Mutations in a minibinder against a DIP1984 family protein

The starting design is a helical minibinder of 68 residues that lies across the helices of its target, a DIP1984 family protein from Floricoccus. All structures and effects on binding described here are computed predictions, not laboratory measurements.

Target sequence: MKLAELLMERKDIQIKLAEIKERMNSVVRIQEGDTPEIDPLVLIKQFEETNKRLVKVVETIEKANQETLMDKGKTLAQALVAREGLRRQHLFYTSVINQASEKVHRYSNSEIKDIVTVDLADLHKKKDQIAKKLREIDAKIQEKNWNIEVEEK

Starting binder sequence: MSEDEREIIYYAAWELLRRNGIPLFYEEVDSLSPKILILLLRSALSDVRDRREARKIAEAIEKGERMQ

The two are predicted to dock like this:
């Protein structure tokens, strides 16, 4: 199977765990005289089995990330870390721009005007440059995810 | 909801999920339907503060969905 398909399985498992918890929350405490829609012990067992599968899936993904080579001898794991760094940088620029655009509170009695202490045009340019780098590295990561075979047990 | 506001909200959602043992990449979280993301946020097993934060994020996502 492809690494990308295993990533989809990880996502589906996370959704399933969330669904099990939601069902458990609805039956762990019920009105006196009612019967739970499903046996709570069945839900506990389903969680345990599903979580055990998640552990194996995550272990297989992490191994594949460390063993897969990108360009110039960098690993897929290193590319994933680099993408996270670019995402954090992009968020930082977005946050600064958003804060600079925040409305003045109507109950403020300040006679001192607010000023923007940064060059917003420059920040938008930096943000656009990072967005381009994000698209480029993401495309390379996705290509590898679809071309790498993994053995899932 | 603006693209910038969406990014801030979804990044916060991603950090909350990771902190609570839900190992997804940001790009996977960003691609989730609002309904699925809200389900994941409600399933967080964190302390009371994390549950309150998850609820606030879910409300913001629902508000953005209604404004489409």
């Amino acid at each position: 199977m492809k690494l990308a398909e295993l990533l989809m399985e990880r996502k589906d498992i996370q959704i399933k765990l969330a669904e099990i918890k939601e069902r458990m929350n609805s039956v762990v405490r019920i009105q006196e005289g009612d019967t739970p829609e499903i046996d709570p012990l069945v839900l506990i067992k389903q969680f345990e089995e599903t979580n055990k599968r998640l552990v194996k899936v995550v272990e297989t993904i992490e191994k594949a990330n460390q063993e897969t080579l990108m360009d110039k001898g960098k690993t897929l794991a290193q590319a994933l870390v680099a993408r996270e760094g670019l995402r954090r940088q992009h968020l930082f620029y977005t946050s600064v721009i958003n804060q600079a655009s925040e409305k003045v509170h109507r109950y403020s009695n300040s006679e001192i005007k607010d000023i923007v202490t940064v060059d917003l045009a420059d920040l938008h340019k930096k943000k656009d440059q990072i967005a381009k780098k994000l698209r480029e590295i993401d495309a390379k990561i996705q290509e590898k995810n679809w071309n790498i075979e993994v053995e899932e047990k | 909801m603006s693209e910038d506001e969406r990014e801030i909200i979804y990044y916060a959602a991603w950090e909350l999920l990771r902190r609570n043992g839900i190992p997804l990449f940001y790009e996977e979280v960003d691609s989730l339907s609002p309904k699925i993301l809200i389900l994941l946020l409600r399933s967080a097993l964190s302390d009371v503060r994390d549950r309150r934060e998850a609820r606030k994020i879910a409300e913001a996502i629902e508000k953005g969905e209604r404004m489409q």

The binder's first helix sets E7, I8 and Y11 against the target stretch from R87 to N98. A loop and the second helix follow, where binder E27 and E28 pair with target arginines. The third helix rests on the target between Q14 and E22. The starting design is the initial running best, and each variant is built on the running best of the moment.

Relative to the running best, a variant with L to A at position 40 and S to D at position 43 is predicted to bind worse. In the third helix, alanine loses the leucine's contact with target Q14, while aspartate lies against target A18 and K21. Lost packing or an acid near target E22 could be responsible, and neither mutation is kept.

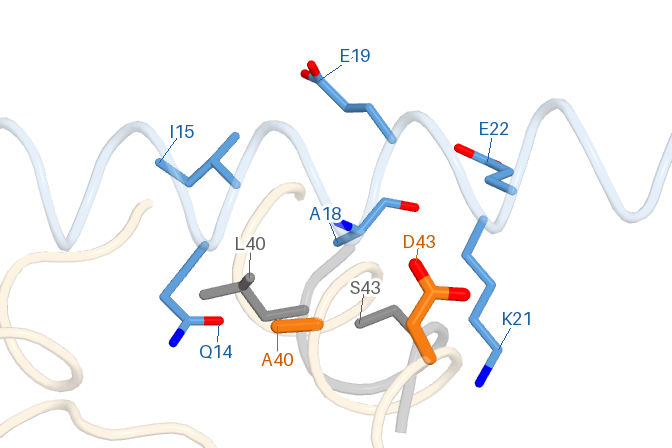
L to A at 40 and S to D at 43, with old side chains gray, new ones orange and target residues, including Q14, A18 and K21, blue. Here and below, any dashes link polar atoms that lie close in one sampled model; the description keeps to bonds found in a majority of the models.

The predicted outcome of A to N at position 44 is an improvement. This third-helix residue gives up a backbone hydrogen bond to target K21 and only grazes the target, while binder P23 and L24 gain packing against target R10 and Q14 respectively. The benefit may therefore be indirect. The mutation is carried forward.

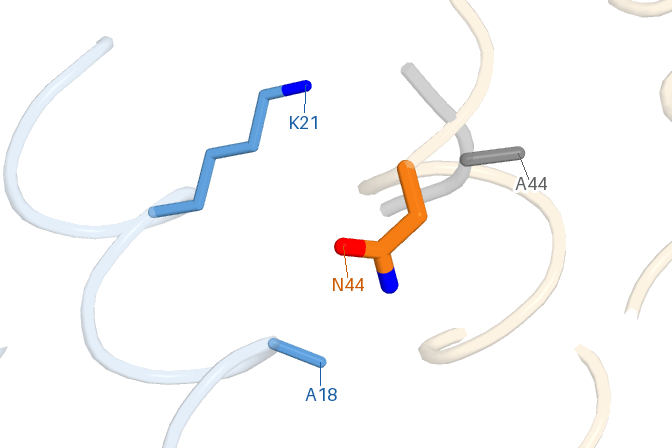
A to N at 44, beside target A18 and K21.

The variant with W to Y at position 14 and L to V at position 24, set against the running best, is predicted to be a roughly equivalent binder. Both smaller side chains lose packing, the first-helix tyrosine on target E84 and the loop valine on target K11 and Q14. A new backbone hydrogen bond from binder P23 to target Q14 may compensate. The running best stands.

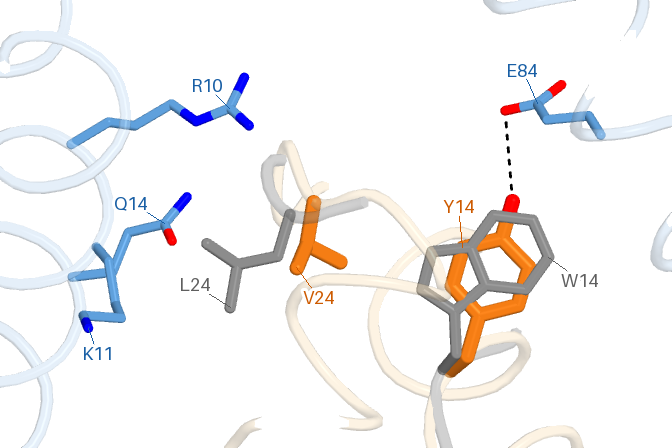
W to Y at 14 and L to V at 24, with target K11, Q14 and E84.

With F to I at position 25 and E to L at position 27, predicted binding weakens sharply. The loop loses its hydrophobic contact with target L7 and L80, and leucine cannot replace the glutamate's salt bridges to target R83 and R87. This variant cannot separate the two effects, and both mutations are dropped.

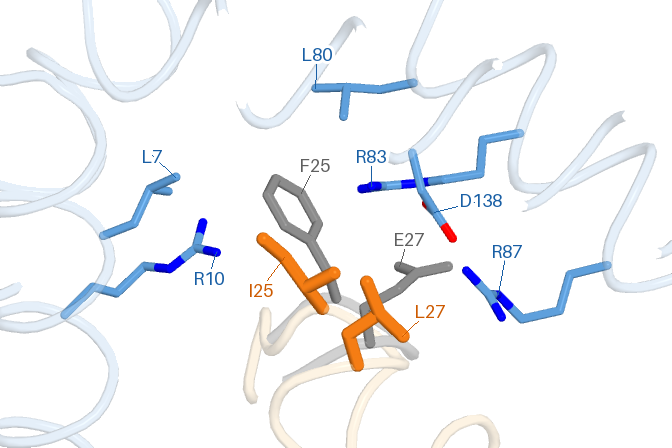
F to I at 25 and E to L at 27, with target L7, L80, R83 and R87.

The variant with I to V at position 22 and P to I at position 23 is predicted to bind better than the running best. Valine largely lets go of target Q14, but the new isoleucine keeps the contacts with target R10, adds a backbone hydrogen bond to Q14 and reaches target V58. Replacing proline frees a backbone amide and may let the loop settle, though neither mutation is tested alone. Both are carried forward.

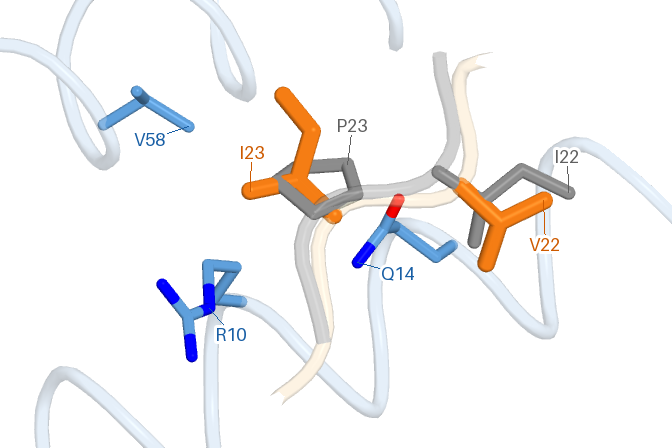
I to V at 22 and P to I at 23, with target R10, Q14 and V58.

Changing Y to I at position 11 is expected to make binding much weaker. The first-helix tyrosine spans target R87, R88 and L91, whereas isoleucine misses R88, and binder I23 also slips off target V58. A broad ring probably covers the arginine stems better than a short branched chain. Tyrosine stays.

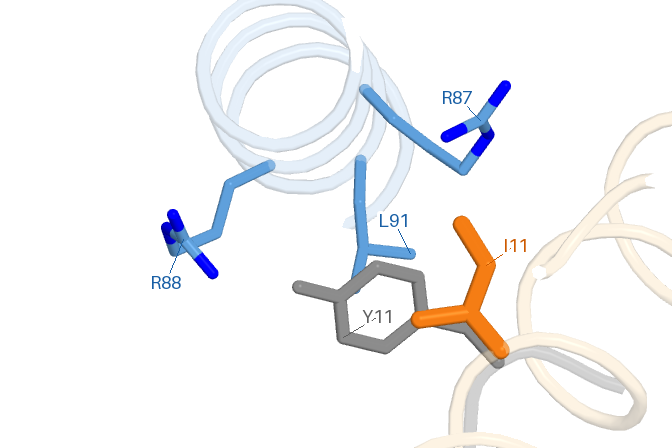
Y to I at 11, facing target R87, R88 and L91.

Relative to the running best, the variant with R to K at position 42 is predicted to bind about the same. Either residue forms a salt bridge from the third helix to target E22, suggesting that either positive group serves. Arginine is retained.

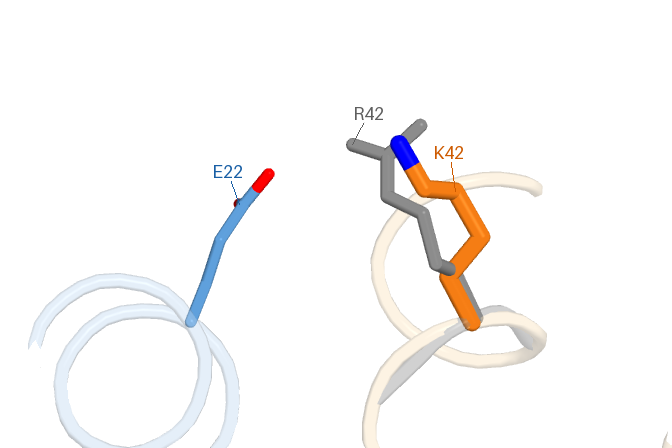
R to K at 42, opposite target E22.

The computed outcome of L to Q at position 32 is essentially no change. The loop leucine rests on target K11, while glutamine only brushes K11 and I15 of the target, so that packing seems dispensable in this variant. The mutation is not adopted.

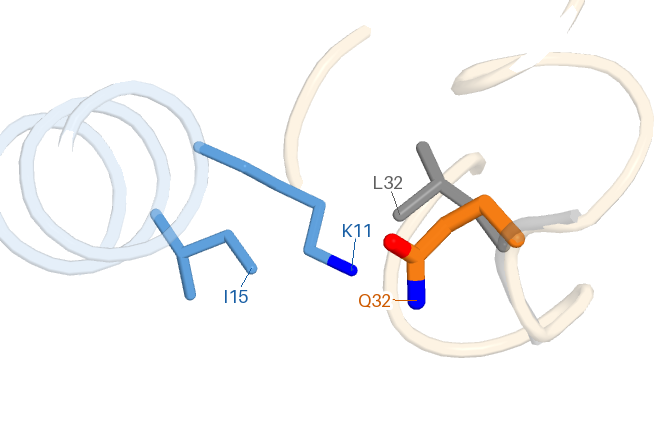
L to Q at 32, near target K11 and I15.

The variant with E to H at position 7, set against the running best, is modelled as a far weaker binder. The first-helix glutamate hydrogen bonds to target H90 and T94, whereas histidine retains only contact with target L91. The ring probably cannot reproduce the carboxylate's bonding geometry, and glutamate stays.

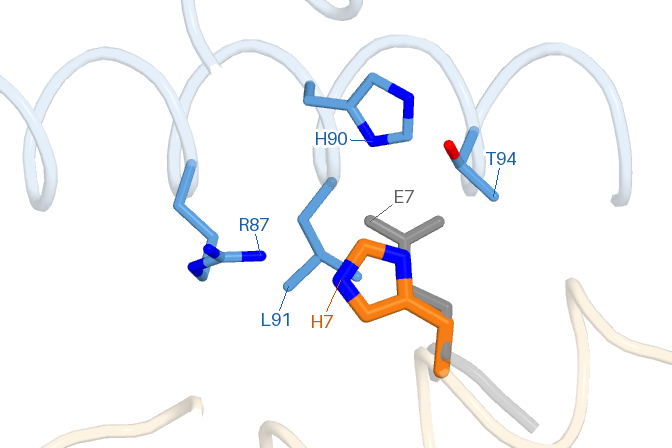
E to H at 7, with target H90, L91 and T94.

With L to F at position 24 and L to E at position 39, expected binding falls steeply. The leucines had rested on target K11 and on target A18 and E22, respectively. The variant cannot be placed reliably, so crowding in the loop and repulsion from E22 are only conjectures. Both leucines remain.

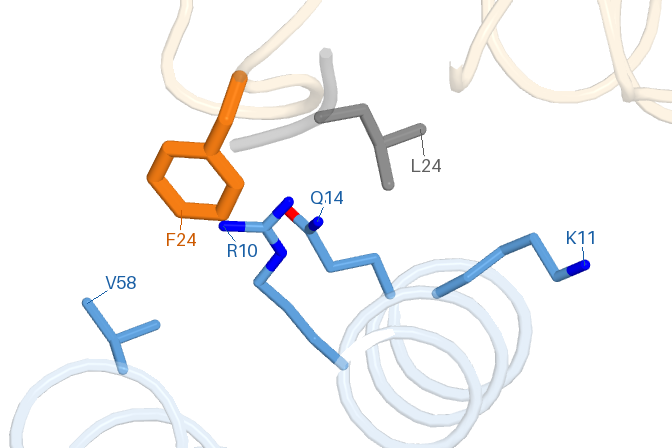
L to F at 24, laid onto the earlier design's pose, with target R10, K11, Q14 and V58.

The variant with Y to Q at position 26 and E to W at position 27 is predicted to bind far worse than the running best. In the second helix, glutamine still touches target R87 and gains a hydrogen bond to target R83, but tryptophan forfeits the salt bridges to both. A new bridge from binder D30 to R87 does not rescue it, and the pair is discarded. Both variants lacking binder E27 fare badly, which suggests its charge matters.

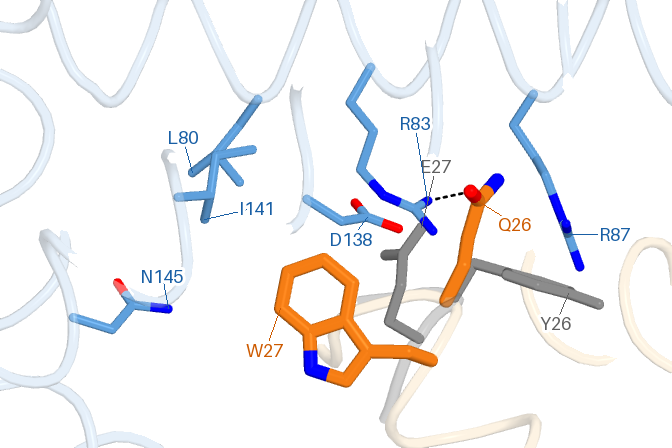
Y to Q at 26 and E to W at 27, with target L80, R83, R87 and D138.

Changing E to L at position 7 is expected to weaken binding greatly. Leucine lies against target T94 but cannot hydrogen bond to it or to target H90. As with histidine, the missing polar bonds are the likely cause, and glutamate is kept.

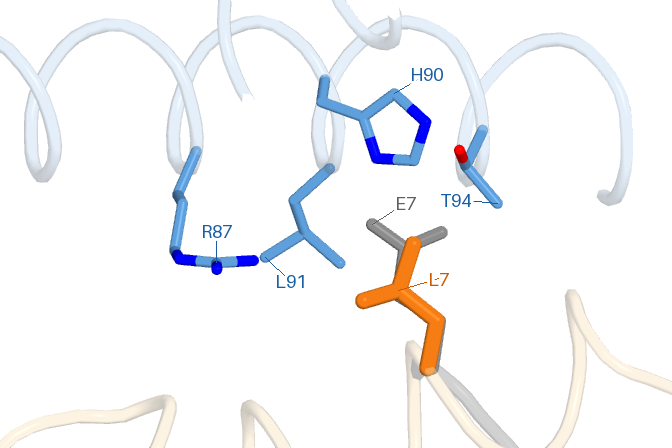
E to L at 7, with target H90, L91 and T94.

Relative to the running best, a variant with E to W at position 28 and R to Y at position 42 is computed to bind far worse. Aromatic rings replace the charges that paired with target R10 and E22, and no dependable bound arrangement emerges. Lost salt bridges or added bulk could explain this. Neither mutation is kept.

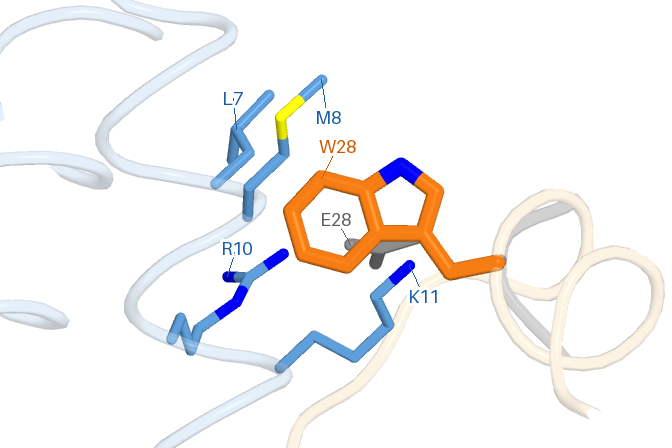
E to W at 28, near target L7, M8, R10 and K11.

The predicted outcome of L to I at position 45 is no appreciable change. Neither side chain holds a lasting contact with the target from this loop, although binder L24 regains contact with target Q14. The running best is unchanged.

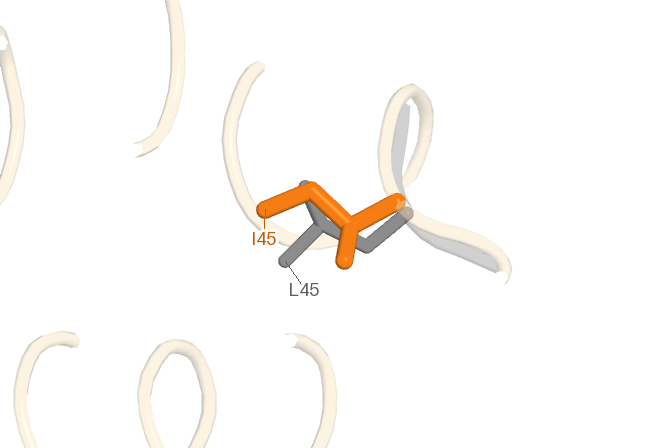
L to I at 45, with no target residue near enough to draw.

The variant with L to N at position 32, set against the running best, is expected to be a much weaker binder. Leucine lies on target K11, and with asparagine the binder's placement becomes uncertain. Since glutamine gives up most of that packing harmlessly, the contacts do not explain this result. Leucine stays.

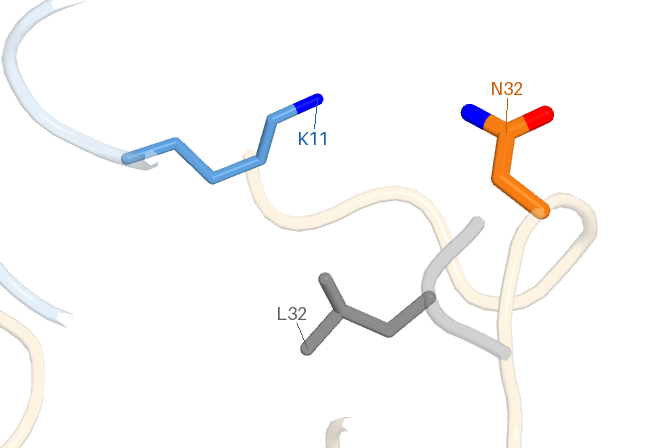
L to N at 32, laid onto the earlier design's pose, beside target K11.

With S to V at position 43, predicted binding improves. Serine touches target A18 and hydrogen bonds to its backbone, while valine spreads across target A18, K21 and E22. Nonpolar contact with the alanine and the stems of its charged neighbours apparently outweighs the lost bond. Valine is carried forward.

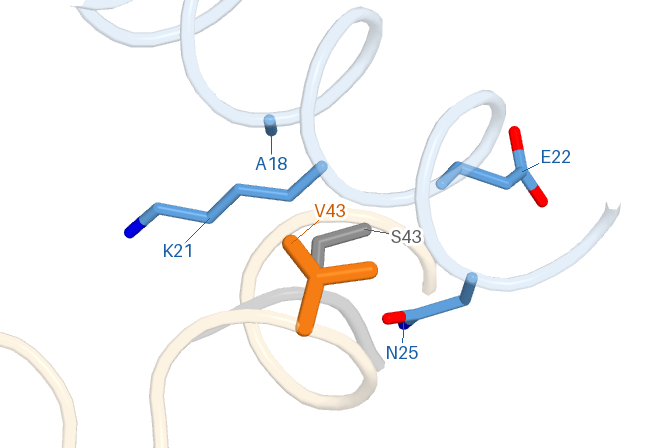
S to V at 43, with target A18, K21 and E22.

The variant with F to S at position 25 and L to A at position 45 is predicted to bind better than the running best. Serine abandons the packing on target L7 and L80, and position 45 still has no stable contact. Target R87 switches its salt bridge from binder E27 to binder E7, and E27 no longer sits close to the like-charged target D138. This rearrangement may be the benefit, though neither mutation can be credited alone. Both are carried forward.

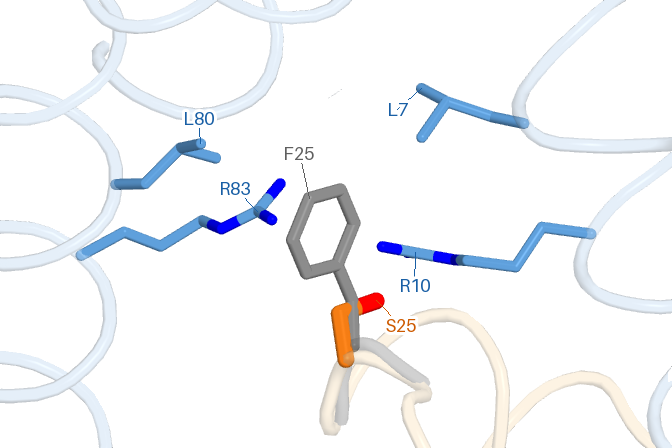
F to S at 25, with target L7, R10, L80 and R83.

Adding Y to T at position 11 and I to L at position 23 is expected to make binding weaker. Threonine keeps target L91 but loses target R87 and R88, again pointing to a need for a large side chain. Leucine touches target V58 but loses the packing on target R10 and the backbone bond to target Q14. Either could contribute, and neither is kept.

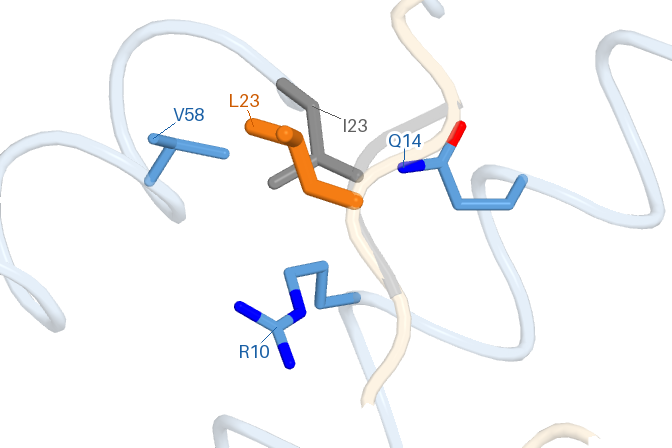
I to L at 23, with target R10, Q14 and V58.

Relative to the running best, the variant with A to I at position 58 is predicted to bind about the same. This fourth-helix position makes no persistent contact with the target in either form, and alanine is retained.

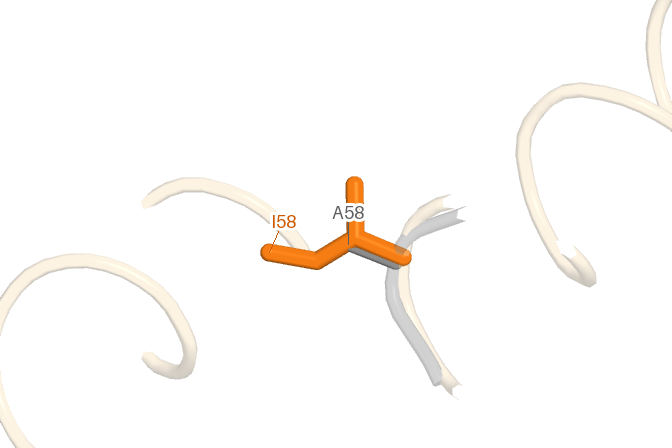
A to I at 58, with no target residue near enough to draw.

The best design overall carries V22, I23, S25, V43, N44 and A45. It is predicted to bind far better than the start, with a confidently modelled interface in which binder N44 hydrogen bonds to target K21.

Final binder sequence: MSEDEREIIYYAAWELLRRNGVILSYEEVDSLSPKILILLLRVNASDVRDRREARKIAEAIEKGERMQ

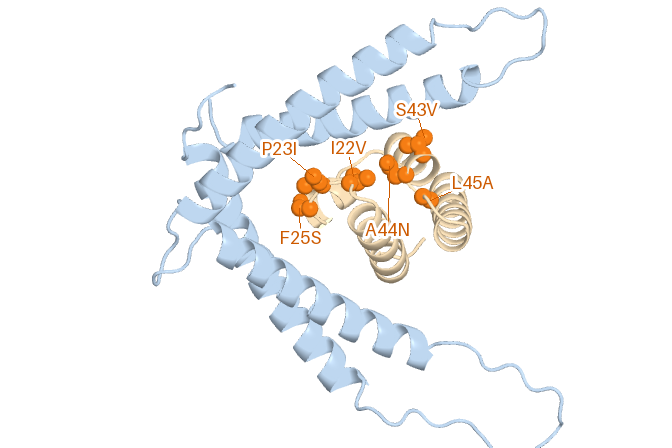
The final complex, with the target pale blue, the binder pale orange and side chains that differ from the start as orange spheres.

Against this target, the predictions favor a first helix with glutamate at position 7, bonding to target H90, T94 and R87, and a broad ring such as tyrosine at position 11, covering target R87, R88 and L91. They also appear to favor acids at binder positions 27 and 28, facing target R83 and R10, and a positive residue at 42, facing target E22, although these charges are only removed in paired mutations.

Elsewhere they favor valine at binder position 43 against target A18, asparagine at 44, and a loop with V22 and I23 whose backbone bonds to target R10 and Q14. Binder positions 25 and 45 can be small. The changes to avoid are removing the hydrogen bonds at 7, shrinking 11, placing asparagine at 32, and trading the salt-bridging residues for bulky uncharged ones.